User: A lone tryptophan sits in the largely helical site on my target, EspC, an excreted virulence factor of the type VII ESX system from Micromonosporaceae. I'm starting from a 74-residue minibinder.

Target: MAGIADRLESAADEVTTVERGLAVHGASPGTFAADRYGGVPGRVGAQLHELWTTTLDSRSRDARDLSRRLAGLAADVRTTTRAYEETDDEAARRINRYAREA

Starting binder: SNSIINFIKASPADRMNYLQMFAILDEELEKAKEREERRKAGLPIDPEEEDAFTVEDYEEIKKTVKEKMKALAN

Here is the predicted structure of the unmutated complex.
Amino acid sequence: MAGIADRLESAADEVTTVERGLAVHGASPGTFAADRYGGVPGRVGAQLHELWTTTLDSRSRDARDLSRRLAGLAADVRTTTRAYEETDDEAARRINRYAREA
Amino acid sequence: SNSIINFIKASPADRMNYLQMFAILDEELEKAKEREERRKAGLPIDPEEEDAFTVEDYEEIKKTVKEKMKALAN
């Protein structure tokens, strides 16, 4: 049970690392020639730059959302594990109580 | 671990944006080919398109887009 939570947190950290690495794929307006030309070439370049930027932003948001969900699952697993341990402790206390009455 | 990486790489939004980028480039490539044919035939060019990119220019930009997609996938 605890091992599953640790693996989920490790996976969340891996996703965060991937998200941080997205910055190296950024593009300036000049990448698609948007800043060197006016008219039709400049407008086409601006459209391409916006689509690329939207792509990176979307991937970043998905990675952050996934990392948050994995960390949340890890927290849920820990809570469930703690609840099982508390139930086992309560069962042990009841058995000991019964043994004293016998 | 591999399932998490595959989930990130398979984003549907990325595919739609890539399709839009290539649709824009393919449309502009066809226009550039038509301009080259008109110039060879001595026919007039739309004044708005007098300084538009050539076929070679758009093929180079298309190559750049493919290279960036490939780099992002790795």

Advisor: That tryptophan is the target's W52. Every structure and binding effect here is computed, not measured. Each step makes substitutions in the template, the best binder so far.

User: In the model, do A to Y at position 13, N to W at 17 and K to S at 68 tighten or loosen the complex?

Advisor: They loosen it, and no reliable pose emerges. Binder N17 hydrogen-bonds to target T55 and binder K68 rests on W52, so losing either may matter. The template stays.

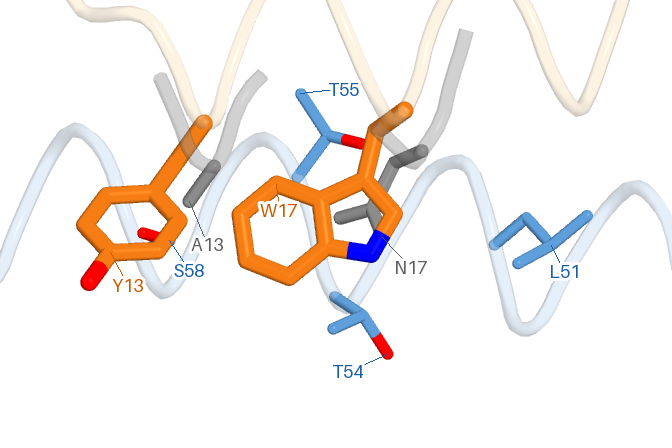
N to W at 17 and A to Y at 13 near target L51, T54, T55 and S58, with old side chains gray, new ones orange and target residues blue. Only one of the repeated predictions is pictured each time, with dashes for its possible hydrogen bonds; the text follows the consensus of the predictions, so the two can differ.

User: After M to I at position 69, is binding more or less avid?

Advisor: More avid, by prediction, so this becomes the template. Both side chains only graze target W52, leaving the gain unexplained.

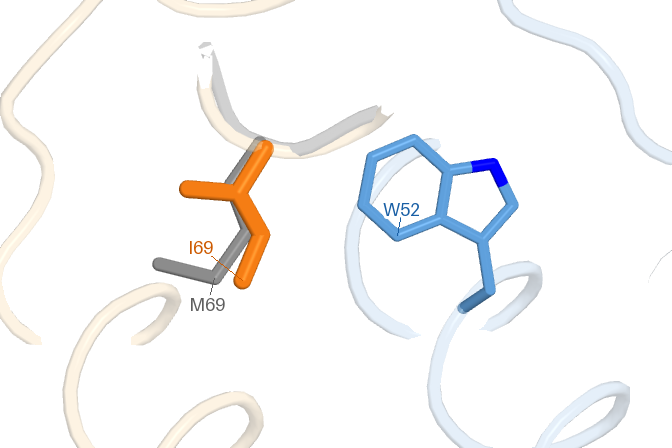
M to I at 69 beside target W52.

User: If I drop D to F at position 57, do I miss a better binder?

Advisor: No, predicted binding is about the same, so the template stands. The new ring reaches target A33 and Y37, but binder F53 loses A33, perhaps making this merely a trade.

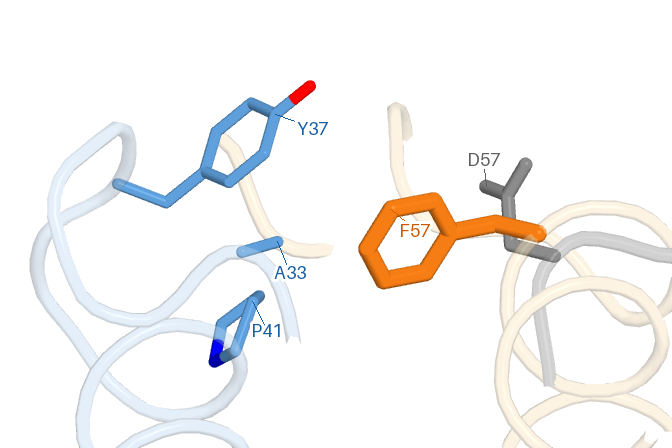
D to F at 57 with target A33, Y37 and P41.

User: Categorise A to V at position 10, L to Y at 25, E to W at 48 and I to L at 69.

Advisor: Strongly affinity-reducing in the model, with no dependable pose, so they are set aside. Of these positions, only binder L25 has a firm contact, with target L48. Tyrosine may crowd that spot.

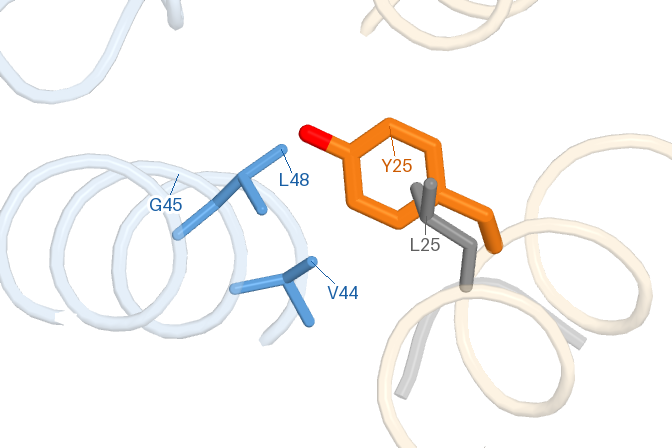
L to Y at 25 near target V44, G45 and L48.

User: Do S to G at position 11, A to G at 52 and F to A at 53 make a stronger or weaker candidate?

Advisor: Stronger, the model suggests, and all are carried forward. Binder position 53 gives up target A33 and Y37 but keeps P41, while binder K68 gains a hydrogen bond to the target's H25 backbone. Smaller loop residues may let the binder settle differently.

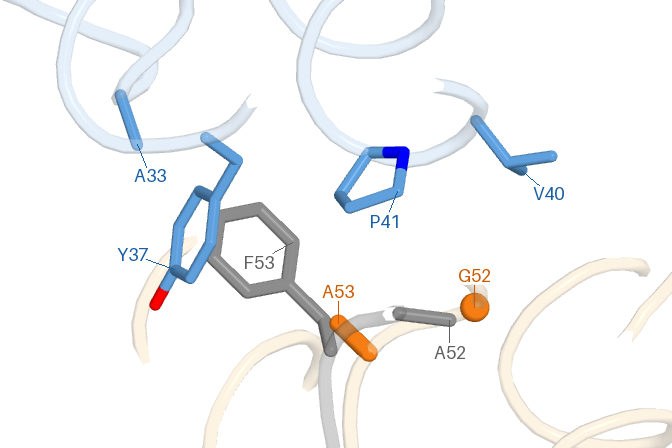
F to A at 53 and A to G at 52 with target A33, Y37, V40 and P41.

User: Do I to A at position 4, I to K at 8, A to S at 10 and D to F at 57 tighten or loosen things?

Advisor: They tighten the modelled complex and join the template. Binder F57 replaces a hydrogen bond to target Y37 with packing across A33, R36, Y37 and P41, possibly using space the old F53 vacated. The first helix also shifts its contacts: A4 meets target E14, K8 meets V18, and F7 lies against R59, D62 and A63. No single substitution can take the credit.

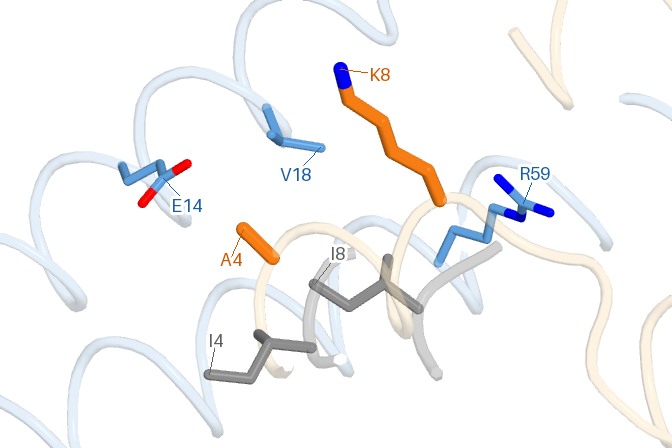
I to K at 8 and I to A at 4 with target E14, V18 and R59, the old binder overlaid on the new pose.

User: Is binding more or less avid after S to G at position 1?

Advisor: Neither, by prediction, so serine stays. Neither residue holds the target steadily, although contacts along the first helix reshuffle.

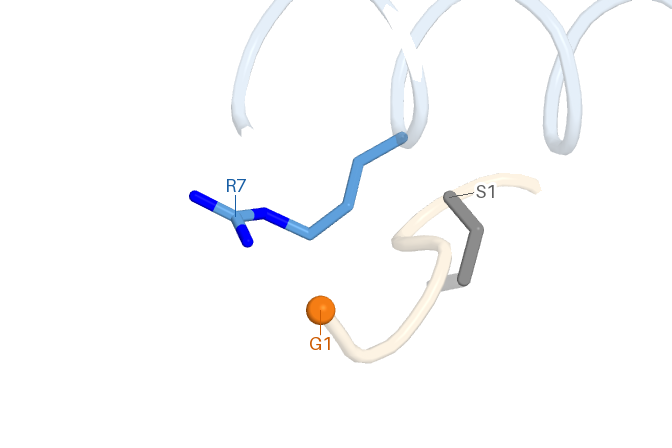
S to G at 1 near target R7, the old binder overlaid on the new pose.

User: Would skipping M to F at position 21, F to L at 57 and I to Y at 61 cost me a better binder?

Advisor: No, leave them out; predicted binding falls sharply. Binder Y61 adds hydrogen bonds to the backbone of target F32 and P41, but position 21 loses F32, position 57 loses A33 and R36, and binder Y18 leaves W52 and T55. The extra bulk may displace the second helix.

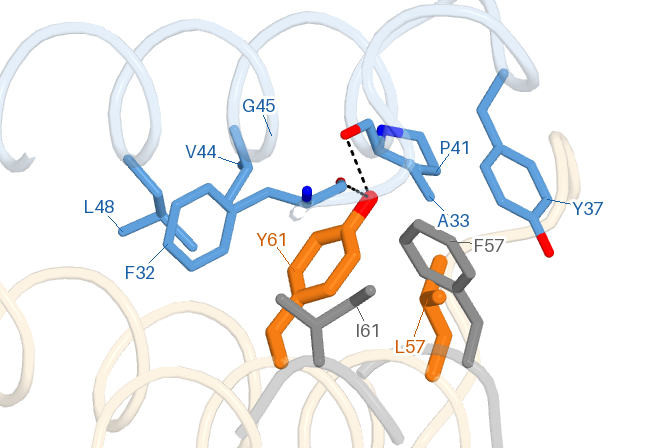
I to Y at 61 and F to L at 57 with target F32, A33, Y37, P41, V44 and L48.

User: How would you categorise F to Y at position 7?

Advisor: Affinity-neutral in the model, so the template keeps phenylalanine. Tyrosine retains target D62 and A63 while losing V18 and R59, suggesting some latitude here.

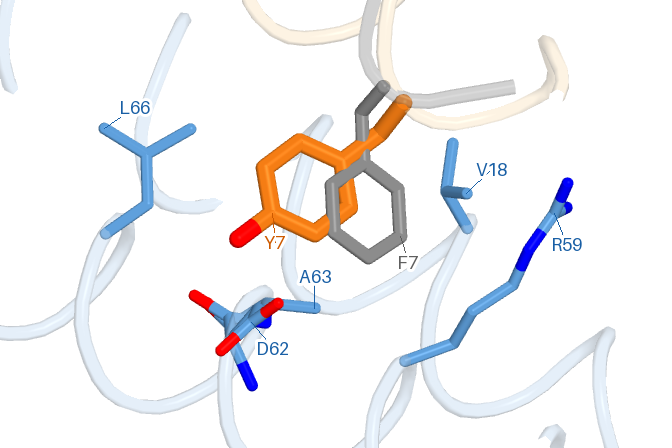
F to Y at 7 with target V18, R59, D62, A63 and L66.

User: Is the candidate stronger or weaker with D to T at position 14, I to L at 24, K to Y at 68 and L to Y at 72?

Advisor: Much weaker, as predicted, and none is kept. Threonine cannot make binder D14's salt bridge to target R59, and Y68 lacks the lysine's hydrogen bonds to the target backbone at H25 and G26. Binder Y72 reaches target L22 and bonds to H25's backbone, apparently without compensating.

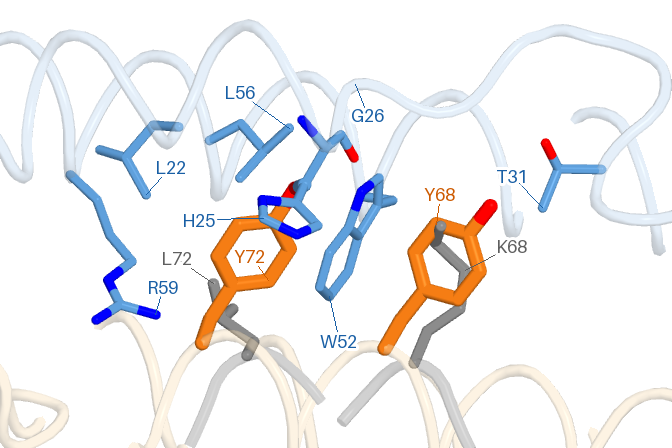
L to Y at 72 and K to Y at 68 with target L22, H25, G26, W52 and R59.

User: Do E to R at position 48, Y to W at 58 and L to F at 72 tighten or loosen the complex?

Advisor: They loosen it in the model, so the template holds. The larger rings add target P41 and L22, but binder A53 leaves P41 and binder E60 loses its salt bridge to R36. Extra bulk need not mean a better fit.

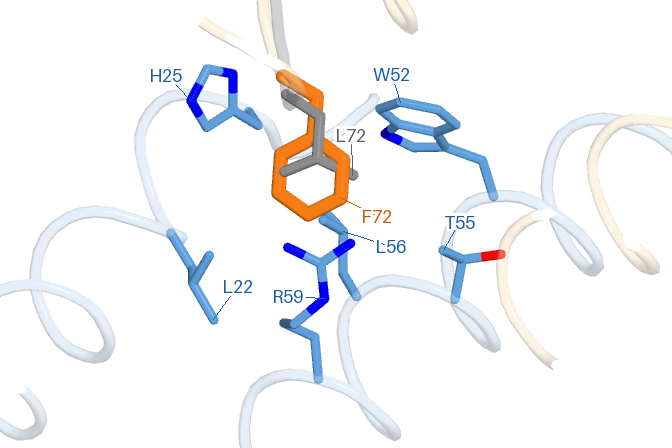
L to F at 72 with target L22, H25, W52, L56 and R59.

User: After F to Y at position 57, K to L at 68 and A to I at 71, is binding more or less avid?

Advisor: Far less avid, by prediction, and they are discarded. Binder Y57 bonds to target F32's backbone but loses R36 and P41. L68 keeps its packing on W52 but cannot hydrogen-bond through its side chain, and I71's new contact with target H25 seems not to make up the difference.

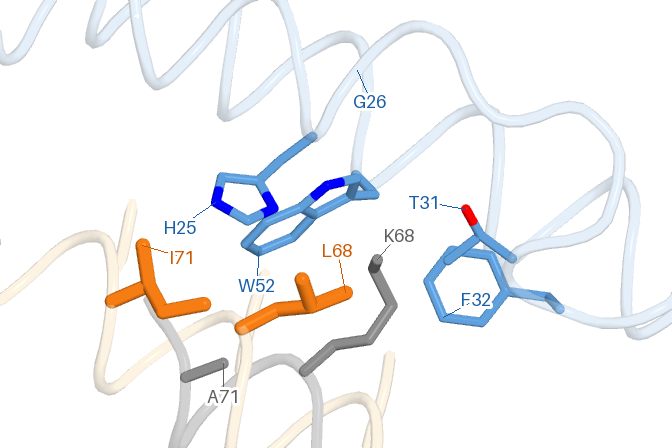
K to L at 68 and A to I at 71 with target H25, G26, T31, F32 and W52.

User: Would I miss a better binder by dropping Y to K at position 18, Q to F at 20, Y to I at 58 and L to M at 72?

Advisor: No, drop them; predicted binding declines steeply, with no convincing pose. In the template, binder Y18 and L72 both press on target W52, Q20 on L51, and Y58 on V44. Putting a charge in place of Y18's ring is one plausible cause.

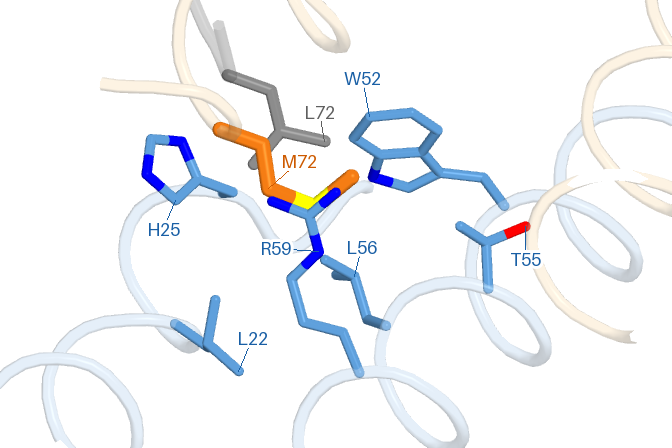
L to M at 72 near target L22, H25, W52, L56 and R59.

User: Categorise I to F at position 24, F to L at 57 and A to D at 71.

Advisor: Strongly affinity-reducing in the model, so none carries over. Binder position 24 swaps target V44 for L51, L57 holds only Y37, and the salt bridge to R36 disappears. Leucine seems too small to span that target loop.

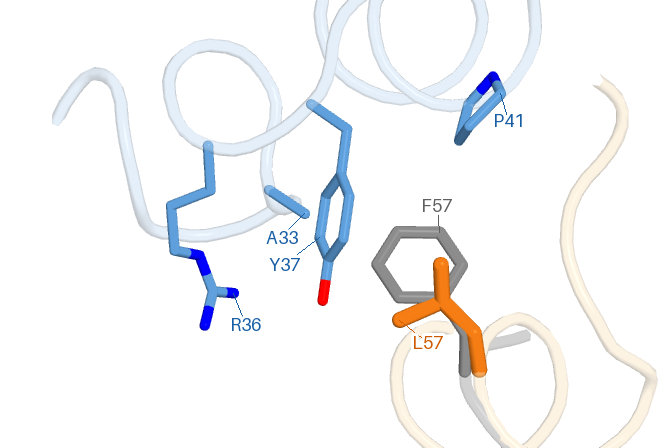
F to L at 57 with target A33, R36, Y37 and P41.

User: Do E to N at position 28, E to Q at 60 and V to M at 65 give a stronger or weaker candidate?

Advisor: Much weaker, the prediction says, and the template is unchanged. The shorter N28 only brushes target V44, uncharged Q60 forfeits the salt bridge to R36, and both M65 and binder T64 lose their packing on F32.

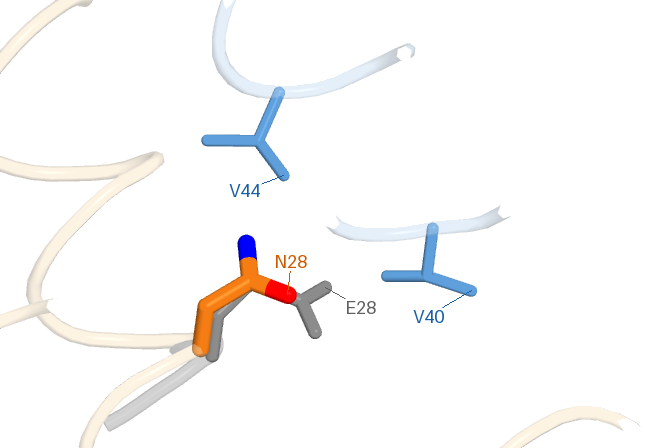
E to N at 28 near target V40 and V44.

User: Does K to L at position 68 alone tighten or loosen the complex?

Advisor: It loosens the modelled complex, so lysine stays. Leucine still touches target F32 and W52, but loses T31 and the backbone hydrogen bonds to H25 and G26. The R36 salt bridge goes too. Lysine probably suits this spot because its hydrocarbon stem packs while its amine reaches backbone carbonyls.

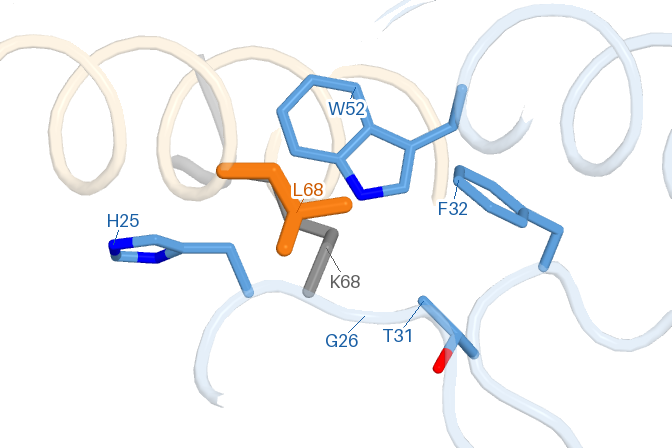
K to L at 68 with target H25, G26, T31, F32 and W52.

User: Is binding more or less avid after F to L at position 7, K to R at 9, Q to S at 20 and M to F at 21?

Advisor: Much less avid in the model, so they are left behind. Binder L7 loses target V18 and D62, R9 drops the backbone hydrogen bond to R59, and S20 scarcely reaches L51. Binder F21 again misses F32 while Y18 leaves W52, hinting that flexible methionine fits better than a rigid ring.

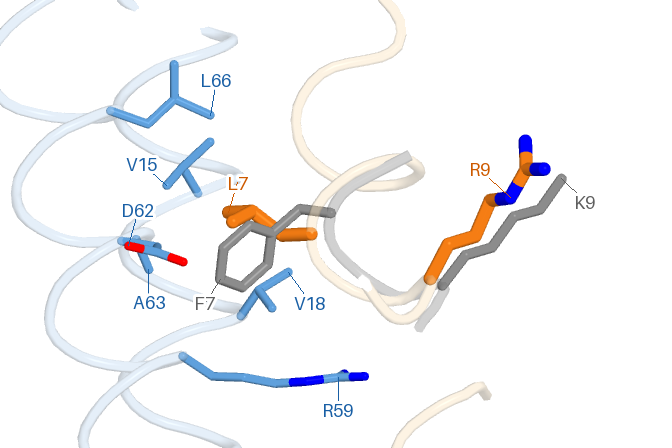
F to L at 7 and K to R at 9 with target V15, V18, R59, D62, A63 and L66.

User: If I omit A to F at position 4, M to Q at 21, F to L at 57 and A to L at 71, do I miss a better binder?

Advisor: No, omit them; predicted binding is far poorer and the pose is uncertain. Binder M21 nestles among target F32, L48, L51 and W52, where a polar amide is probably unwelcome, though the other substitutions may contribute.

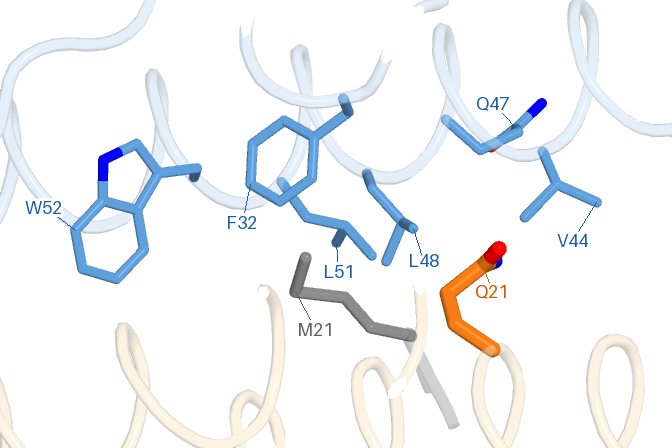
M to Q at 21 near target F32, L48, L51 and W52.

User: Categorise E to D at position 28, D to N at 51, G to R at 52 and I to V at 61.

Advisor: Strongly affinity-reducing by prediction, and not retained. Binder D28, like asparagine earlier, falls short of packing on target V44. The loop positions lose only faint contacts and V61 still meets target F32, so the contacts explain little of so large a drop.

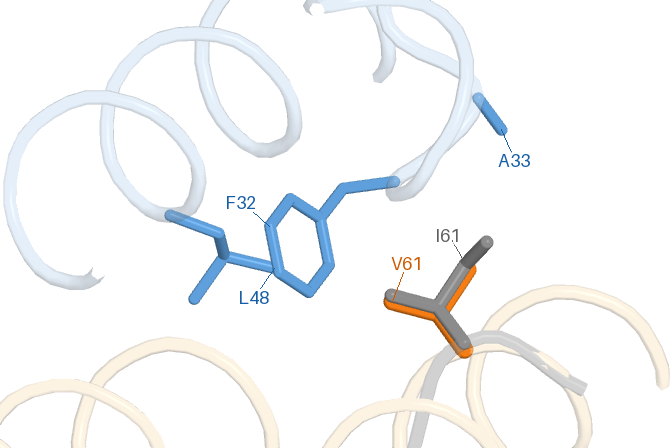
I to V at 61 with target F32, A33 and L48.

User: Which design comes out best?

Advisor: The template from step six, predicted to bind far better than the start, with a confidently modelled interface: SNSAINFKKSGPADRMNYLQMFAILDEELEKAKEREERRKAGLPIDPEEEDGATVEFYEEIKKTVKEKIKALAN

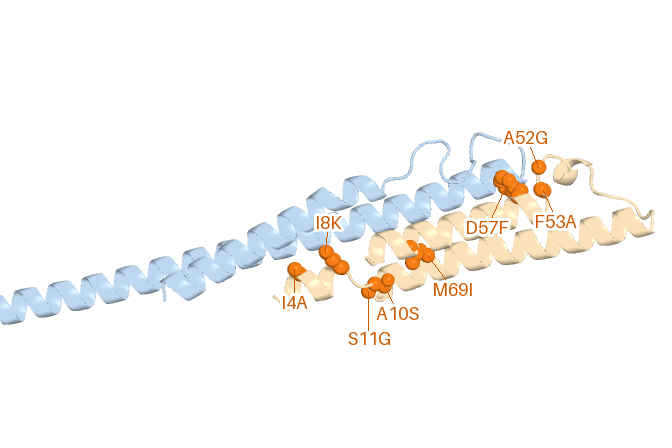
The final complex, with the target pale blue, the binder pale orange and side chains that differ from the start as orange spheres.

User: What does this target want from a binder?

Advisor: The predictions favor a snug hydrophobic cover over target F32, L48, L51 and W52, supplied by binder Y18, M21, L25, I61, V65 and L72. Around it they favor lysine at 68 for the target backbone at H25 and G26, acidic residues at 14 and 60 for target R59 and R36, and asparagine at 17 for T55. Glutamate at 28 has the length to reach target V44. Phenylalanine at 57, alongside small residues at 52 and 53, covers target A33, Y37 and P41, and position 7 accepts phenylalanine or tyrosine.

They argue against leucine at 68 and, less certainly because the substitutions come in groups, against rings at 21 or 72, a polar residue at 21, leucine at 57, shortening 28, and removing either salt bridge.